The target is bacterial D-aminoacyl-tRNA deacylase.

Target sequence: MKVVIQRVSRASCKVDNEIINAINKGYLLLVGFTEGDNIDNVKQMAQKIANLRIFEDENNKLNLNIMDAQGDILSISQFTLYGDTRKGNRPSFTKALDPAIAERLYYEFNQILNDTYHITTKAGVFGAHMEIELVNDGPVTIILEY

Starting minibinder sequence: GSSSLSSGEQREKDAEFERLKERARRLLAEKGRMSPARFRAAAEQIAFRVAAFFGDPETGRRLFEYLLRR

Structure prediction before any mutation:
């Protein structure tokens, strides 16, 4: 699975011209799954994200994790992270996980962040056309793949 | 034998579960007055709280699917 993490001062998800979820300080996550992904690498990814230290402390050093900073997560499913453009300008998505399986893993990923790590985790709508607005605060962007 | 929960703690857990059930009932009653996207978002948050309450992700997921089908 692959996650693009953007540190934000605010973010929102709009579907059909309605904001359905929003956060202030925290992470905007773009979350993609590939063949072979399962609950084990979901747990591994959630643990890494919860413990990642990319918030500044009182000395302006990146020593705080999202829980220390009291940040929230807006988690957005994004299968296009596995887009393959090596054979042309039109992306191929043959490496993206089956949508039904990916949707279940996405739910479990968000649930682990919310319930095991106690980080308020809000989601977009899997498979919907979504408009995502965010202010990347830094900017700080980390890409993880497990 | 001894229990991991006192009688006061058990009553508090029972009251919390009743509040979660009431939240789910209210959400279902409002389903026709909100967009599908907002309903799904609210249903997911209730499901997360239920999973935490029972210490069981599957119970939460089953509730989520139930709410979406209703």
């Amino acid at each position: 699975m692959k996650v693009v993490i953007q540190r934000v001062s605010r973010a929102s998800c709009k579907v059909d011209n309605e904001i359905i979820n929003a956060i202030n300080k925290g992470y905007l996550l773009l979350v993609g799954f590939t063949e072979g992904d399962n609950i084990d690498n979901v747990k591994q990814m959630a643990q890494k994200i919860a413990n990642l230290r990319i918030f500044e402390d009182e000395n302006n050093k990146l020593n705080l994790n999202i829980m220390d900073a009291q940040g929230d997560i807006l988690s957005i499913s994004q299968f296009t992270l596995y887009g393959d453009t090596r054979k042309g300008n039109r992306p191929s998505f043959t490496k993206a996980l089956d949508p039904a399986i990916a949707e279940r893993l996405y739910y479990e990923f968000n649930q682990i962040l919310n319930d095991t790590y106690h980080i308020t985790t809000k989601a977009g709508v899997f498979g919907a056309h979504m408009e995502i607005e965010l202010v990347n605060d830094g900017p700080v962007t980390i890409i993880l793949e497990y | 034998g001894s229990s991991s929960l006192s009688s006061g703690e058990q009553r508090e857990k029972d009251a919390e579960f009743e509040r979660l059930k009431e939240r789910a009932r209210r959400l279902l009653a409002e389903k026709g007055r909100m967009s599908p996207a907002r309903f799904r978002a609210a249903a997911e948050q209730i499901a997360f709280r239920v999973a935490a309450f029972f210490g069981d992700p599957e119970t939460g997921r089953r509730l989520f699917e139930y709410l979406l089908r209703r």

All structures and outcomes below are computed, and none has been confirmed by experiment.

## Mutant 1

The binder receives Arg40Lys, Glu44Phe, Arg61Trp and Phe64Tyr. In the starting design, our first reference, Arg40 forms a salt bridge with target Glu103 and touches target Val125. The other three lie against target Tyr107, with Arg61 also near the like-charged target Arg104.

Bearing these substitutions, the binder is predicted to bind more strongly, and it becomes the reference. Lys40 keeps the old contacts and adds a hydrogen bond to the backbone of target Phe126. Phe44 meets target Tyr106, Tyr107 and Ala123. Trp61 covers target Glu103, Arg104 and Tyr107, while Tyr64 touches and hydrogen-bonds to Glu103. The backbones of binder Trp61 and Pro57 hydrogen-bond to Tyr107. Binder Ser35, Gln45 and Phe48 lose contacts with target Glu18, Thr121 and Tyr107, respectively. Broader aromatic packing and less charge repulsion probably help, but this comparison cannot divide the credit.

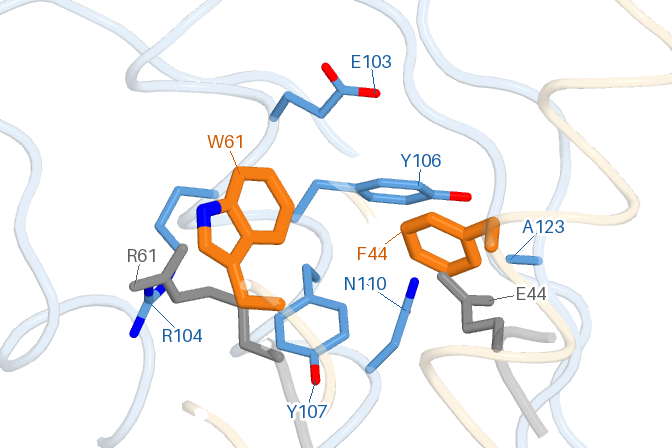
Arg61Trp and Glu44Phe near target Glu103, Arg104, Tyr106 and Tyr107, with old side chains gray, new ones orange and target residues blue. Only one of the repeated predictions is pictured each time, with dashes for its possible hydrogen bonds; the discussion ignores those that don't recur across predictions.

## Mutant 2

The substitutions are Arg38Phe, Pro57Glu, Glu58Lys and Trp61Arg. Arg38 and Glu58 form salt bridges with target Glu18 and Arg104, respectively, while Pro57 and Trp61 engage target Tyr107.

In predicted binding, the reference has a large advantage. The mutant cannot be placed reliably on the target. Likely causes include losing both salt bridges and bringing positive charges toward Arg104.

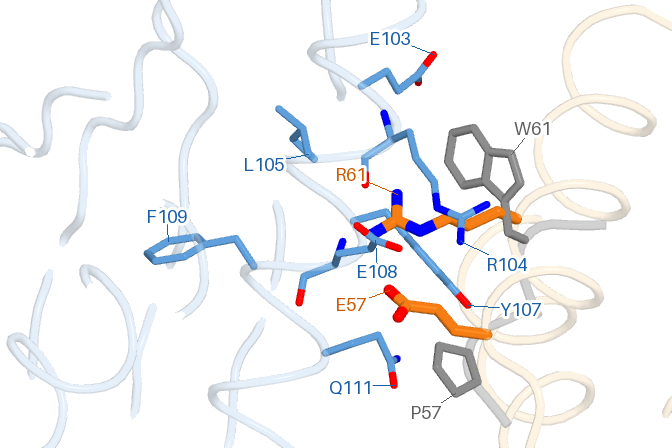
Trp61Arg and Pro57Glu, overlaid on the reference pose, near target Arg104, Tyr107 and Glu108.

## Mutant 3

This mutant combines Ser35His, Lys40Asn, Gln45Thr and Phe48His. Ser35 hydrogen-bonds to target Asp16, Lys40 pairs with target Glu103, and Phe48 rests on target Asn110, Gln111 and Asn114. Gln45 has no consistent partner.

As a result of these changes, predicted affinity drops sharply, and the binding mode is uncertain. Short, neutral asparagine cannot reproduce lysine's salt bridge, which may account for part of the loss.

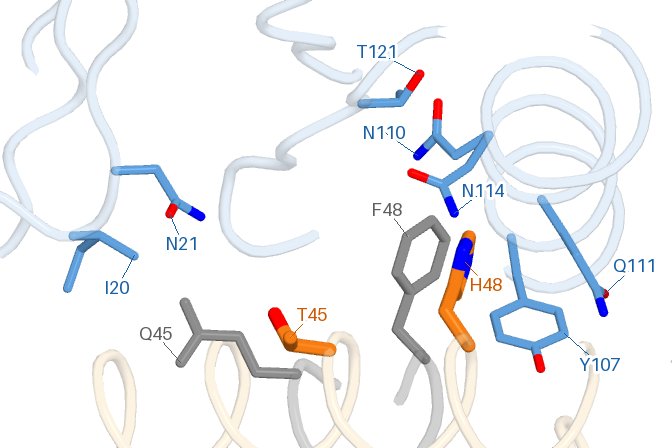
Phe48His and Gln45Thr near target Asn110, Gln111, Asn114 and Thr121.

## Mutant 4

Phe53Val changes a residue in the binder's second helix that makes no lasting contact with the target.

With valine introduced, predicted affinity rises, and this mutant becomes the reference. Val53 has no regular target partner either, so the contacts do not explain the gain.

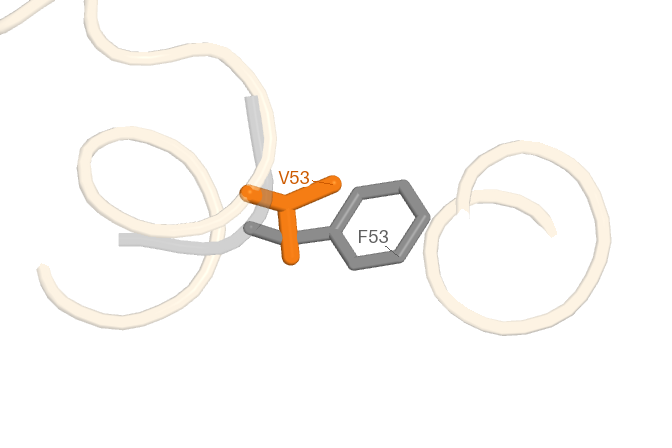
Phe53Val, with no target residue close enough to be drawn.

## Mutant 5

Next come Lys40Arg, Phe44Ala, Ala52Leu and Gly60Asp. Lys40 reaches target Glu103, Val125 and Phe126, and Phe44 lies against target Tyr106, Tyr107 and Ala123. Ala52 and Gly60 just graze target Asp115 and Tyr107, respectively.

The model says this set greatly weakens the interface, and it offers no dependable complex. Alanine removes the ring's packing surface, while the larger residues at 52 and 60 may crowd the target.

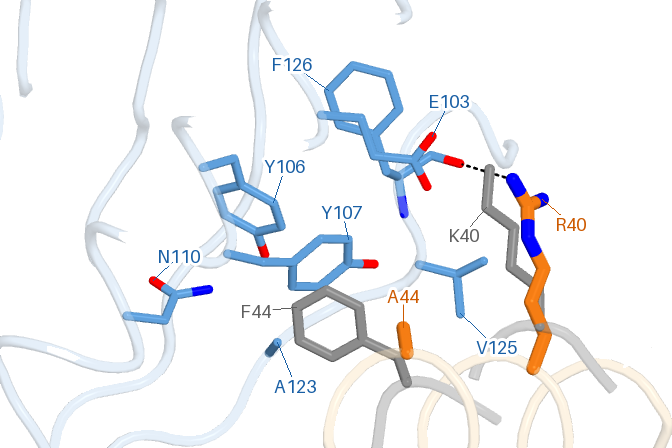
Lys40Arg and Phe44Ala near target Glu103, Tyr106, Tyr107 and Phe126.

## Mutant 6

Here the binder carries Ser35Asp, Phe44Asn, Pro57Gly and Tyr64Glu. Ser35 and Tyr64 hydrogen-bond to target Asp16 and Glu103, respectively. Phe44 sits on target Tyr106 and Tyr107, and Pro57 contacts target Tyr107 and Gln111.

Bearing these substitutions, the binder is expected to bind far less strongly. Its position is unresolved, but replacing the partners of two acidic residues with acids probably causes repulsion. Asparagine also gives up aromatic packing.

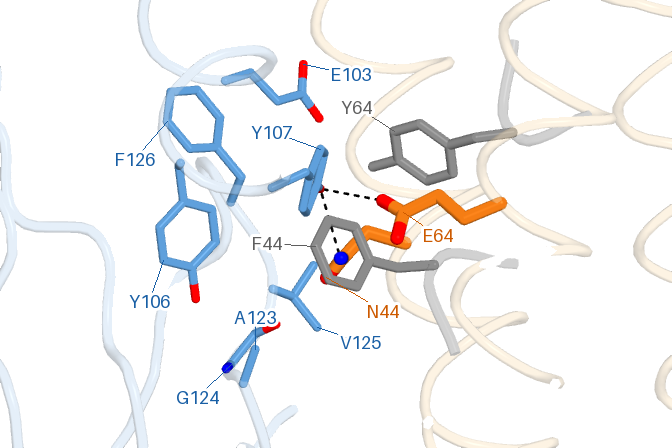
Phe44Asn and Tyr64Glu near target Glu103, Tyr106, Tyr107 and Ala123.

## Mutant 7

The substitutions are Phe17Tyr, Arg38Tyr, Gly55Asp and Trp61Arg. Phe17, in the first helix, and Gly55, in a loop, lack consistent target contacts. Arg38 pairs with target Glu18, and Trp61 spans target Glu103, Arg104 and Tyr107.

The computed binding comparison strongly favors the reference. No trustworthy arrangement emerges for the mutant, plausibly because it gives up both a salt bridge and tryptophan's broad ring.

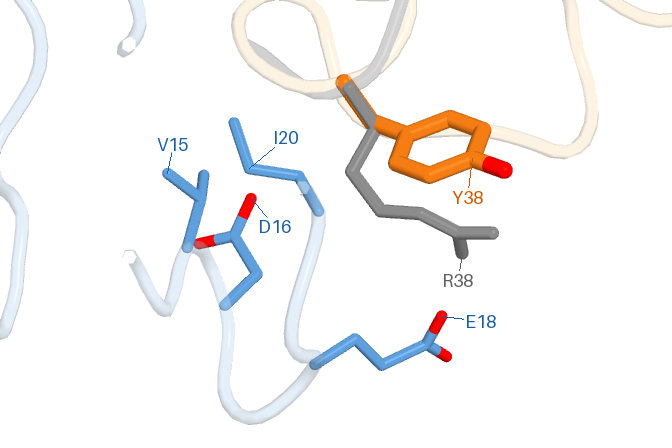
Arg38Tyr, overlaid on the reference pose, near target Val15, Asp16, Glu18 and Ile20.

## Mutant 8

Trp61His alone changes the third-helix residue that covers target Glu103, Arg104 and Tyr107.

As a result, predicted affinity decreases steeply, and the model cannot settle on a placement. This isolates the importance of Trp61. Histidine is aromatic but smaller and more polar, suggesting that the site needs the large nonpolar face of an indole.

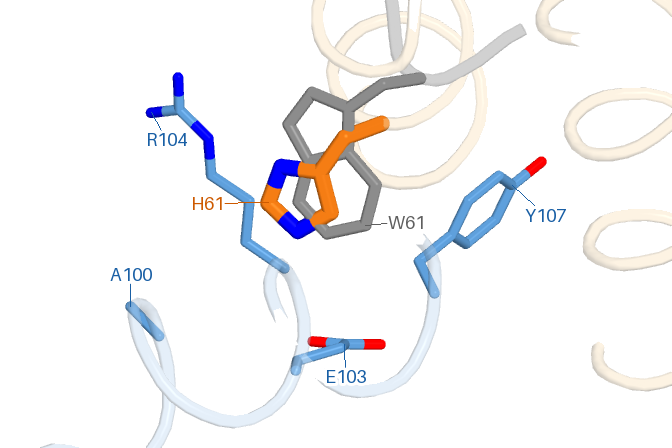
Trp61His near target Ala100, Glu103, Arg104 and Tyr107.

## Mutant 9

This mutant combines Arg38Phe, Lys40Arg, Trp61Arg and Tyr64Leu. Arg38 pairs with target Glu18, while the other three all contact target Glu103.

With these introduced, modelled affinity falls a long way. The new contacts are uncertain. Losing Trp61 may be enough, given mutant 8, and leucine also lacks tyrosine's hydrogen-bonding hydroxyl.

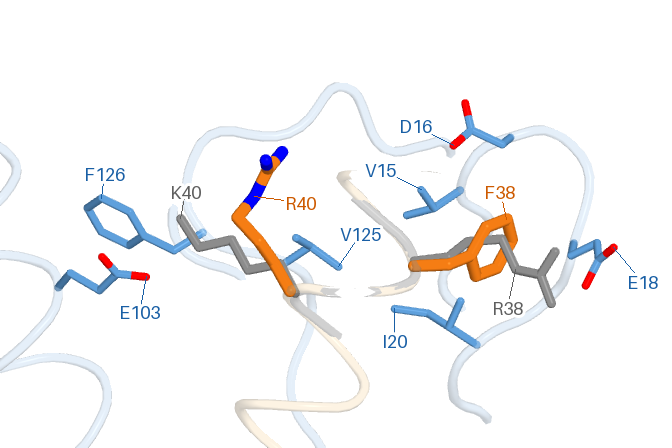
Lys40Arg and Arg38Phe, overlaid on the reference pose, near target Glu18, Glu103 and Phe126.

## Mutant 10

The binder receives Ser35Lys, Arg38Tyr, Phe44Val and Trp61Gln. Ser35 and Arg38 engage target Asp16 and Glu18, respectively, and Phe44 and Trp61 both press against target Tyr107.

The model predicts a much weaker interface, with no well-defined geometry. Valine and glutamine probably cannot cover the surface that the two rings occupy, although the lost salt bridge to Glu18 may also matter.

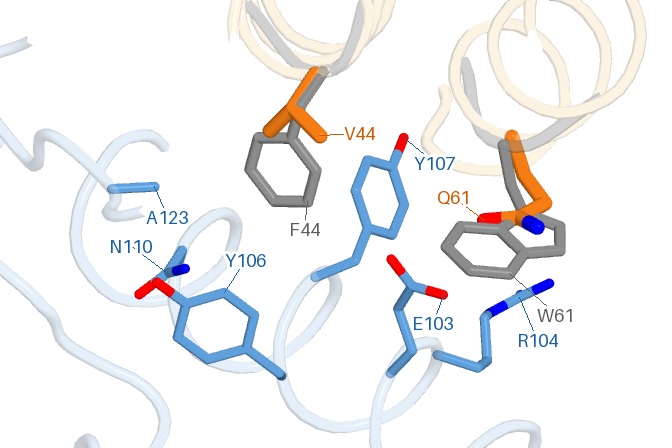
Phe44Val and Trp61Gln, overlaid on the reference pose, near target Arg104, Tyr106 and Tyr107.

## Mutant 11

Tyr64Pro replaces a third-helix residue that touches and hydrogen-bonds to target Glu103.

Bearing proline, the binder is predicted to bind much less strongly, and it finds no clear seat. Proline removes the phenol side chain and lacks the backbone NH that a helix needs, so lost contacts and helix distortion are both plausible causes.

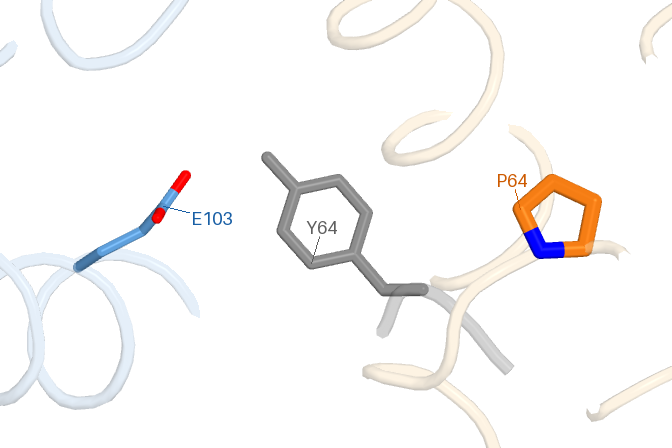
Tyr64Pro, overlaid on the reference pose, beside target Glu103.

## Mutant 12

The substitutions are Lys21Ala, Phe48Ile, Arg49Lys and Glu58Asp. Lys21 and Arg49 have no regular target partners. Phe48 rests on target Asn110, Gln111 and Asn114, and Glu58 pairs with target Arg104.

In predicted binding, the advantage goes to the mutant, which becomes the reference. Ile48 keeps phenylalanine's partners and adds target Tyr107, while Asp58 preserves the salt bridge. Elsewhere, binder Ser35 switches its hydrogen bond from target Asp16 to Glu18, Ala37 meets target Val15, and Arg38 hydrogen-bonds to the backbone of target Ile19. Branched isoleucine may fit the target helix more closely, but its contribution is not isolated.

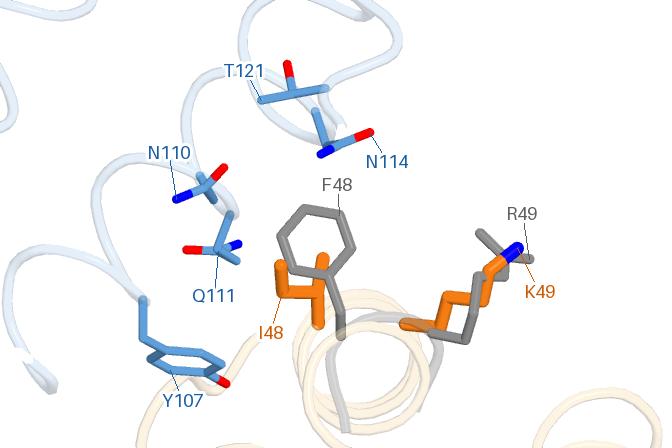
Phe48Ile and Arg49Lys near target Tyr107, Asn110, Gln111 and Asn114.

## Mutant 13

Lys40Arg changes the second-helix residue that pairs with target Glu103, touches Val125 and hydrogen-bonds to the backbone of Phe126.

As a result, computed affinity decreases greatly. Arg40 retains the salt bridge and the Val125 contact but loses the hydrogen bond. Charge alone therefore seems insufficient: lysine's compact ammonium group probably reaches the target backbone in a way that arginine's broad guanidinium cannot.

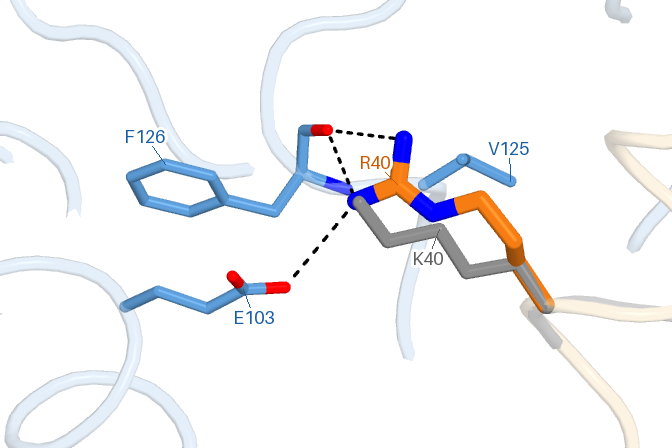
Lys40Arg near target Glu103, Val125 and Phe126.

## Mutant 14

This mutant combines Arg38Glu, Phe44Tyr, Trp61Asp and Tyr64His. Arg38 engages target Glu18 and Ile19, and Phe44 touches target Tyr106, Tyr107, Asn110 and Ala123. Trp61 and Tyr64 share target Glu103.

With these introduced, predicted affinity falls steeply, leaving the complex poorly defined. The new acids may repel Glu18 and Glu103, adding to the cost of losing tryptophan.

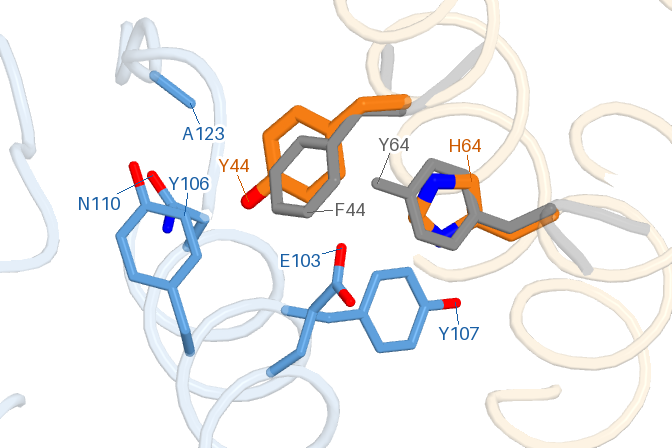
Phe44Tyr and Tyr64His, overlaid on the reference pose, near target Glu103, Tyr106 and Tyr107.

## Mutant 15

Here the binder carries Ala37Glu, Arg38Tyr, Ile48Phe and Trp61Arg. Ala37 touches target Val15, Arg38 pairs with target Glu18, and both Ile48 and Trp61 contact target Tyr107.

The model says these changes severely weaken the interface, and it yields no reliable contacts. Loss of Trp61 is again a likely contributor, and glutamate may be unwelcome beside nonpolar Val15.

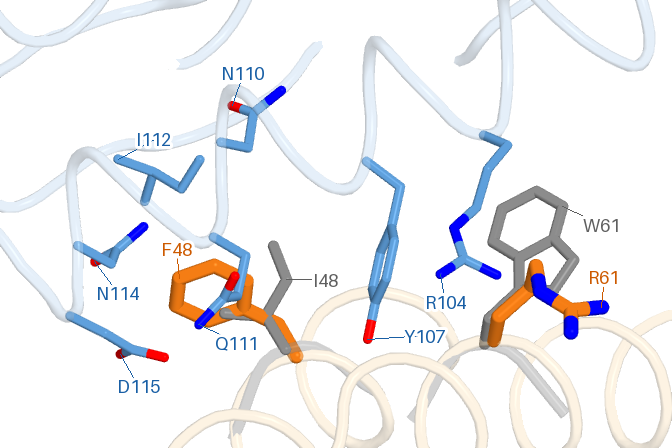
Ile48Phe and Trp61Arg, overlaid on the reference pose, near target Arg104, Tyr107, Gln111 and Asn114.

## Mutant 16

The binder receives Ser35Thr, Ala37Glu, Phe44Leu and Ile48Phe. Ser35 and Ala37 meet target Glu18 and Val15, respectively, while Phe44 and Ile48 share target Tyr107 and Asn110.

Bearing these substitutions, the binder is expected to bind far more weakly, with an uncertain orientation despite retaining Trp61. Earlier references accommodate Phe48, so the charge at 37 and the missing ring at 44 are likelier suspects.

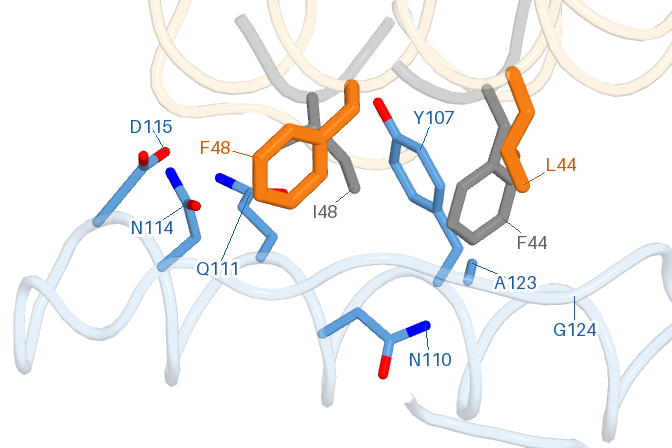
Ile48Phe and Phe44Leu near target Tyr107, Asn110, Asn114 and Ala123.

## Mutant 17

The substitutions are Arg38Lys, Ala47Ile, Ala51Met and Tyr64Phe. Arg38 engages target Glu18 and Ile19, and Tyr64 hydrogen-bonds to target Glu103. Both alanines brush target Tyr107, with Ala51 also skimming target Gln111.

Predicted binding favors the reference by a wide margin, and the mutant has no convincing placement. Bulkier residues may crowd Tyr107, phenylalanine lacks the hydroxyl for Glu103, and lysine may not reproduce arginine's contacts.

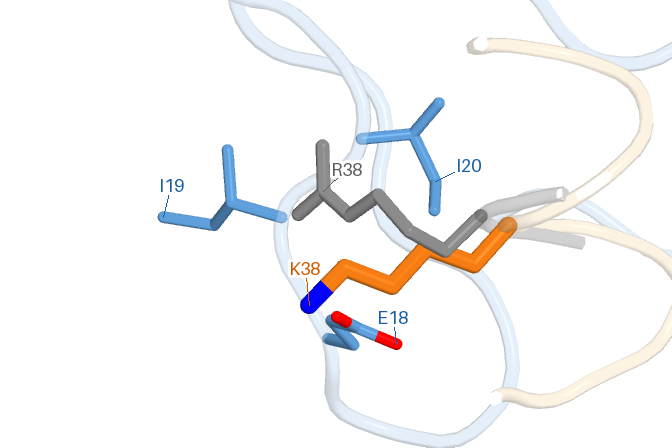
Arg38Lys, overlaid on the reference pose, near target Glu18, Ile19 and Ile20.

## What the target wants

The best design is mutant 12, predicted to bind far better than the start. It carries Lys21Ala, Arg40Lys, Glu44Phe, Phe48Ile, Arg49Lys, Phe53Val, Glu58Asp, Arg61Trp and Phe64Tyr.

Final sequence: GSSSLSSGEQREKDAEFERLAERARRLLAEKGRMSPARFKAAAFQIAIKVAAVFGDPDTGWRLYEYLLRR

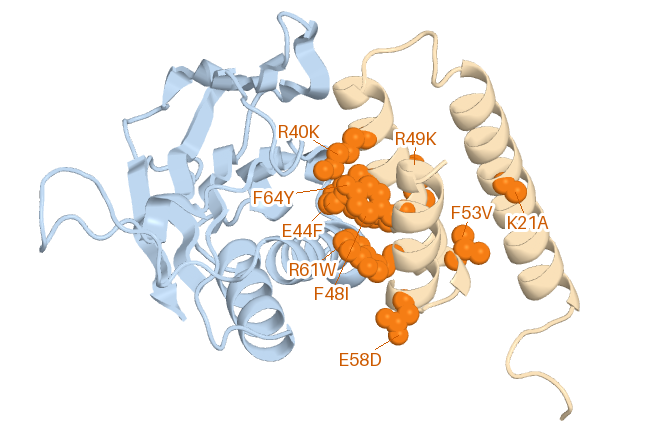
The final complex, with the target pale blue, the binder pale orange and side chains that differ from the start as orange spheres.

The predictions favor nonpolar coverage of the target helix around Tyr107, supplied by binder Phe44, Ile48 and Trp61. Around this patch they favor complementary polar groups: Lys40 and Tyr64 for target Glu103, an acid at 58 for target Arg104, and Ser35 and Arg38 for target Glu18. Single substitutions give the clearest support to tryptophan over histidine at 61, lysine over arginine at 40, tyrosine over proline at 64 and, for unexplained reasons, valine over phenylalanine at 53. The other preferences are inferred from combined changes.

The predictions argue against shrinking the rings at 44 and 61, placing like charges beside target Glu18, Glu103 or Arg104, and putting proline at 64. More tentatively, they favor keeping binder positions 37, 47, 51, 52 and 60 small.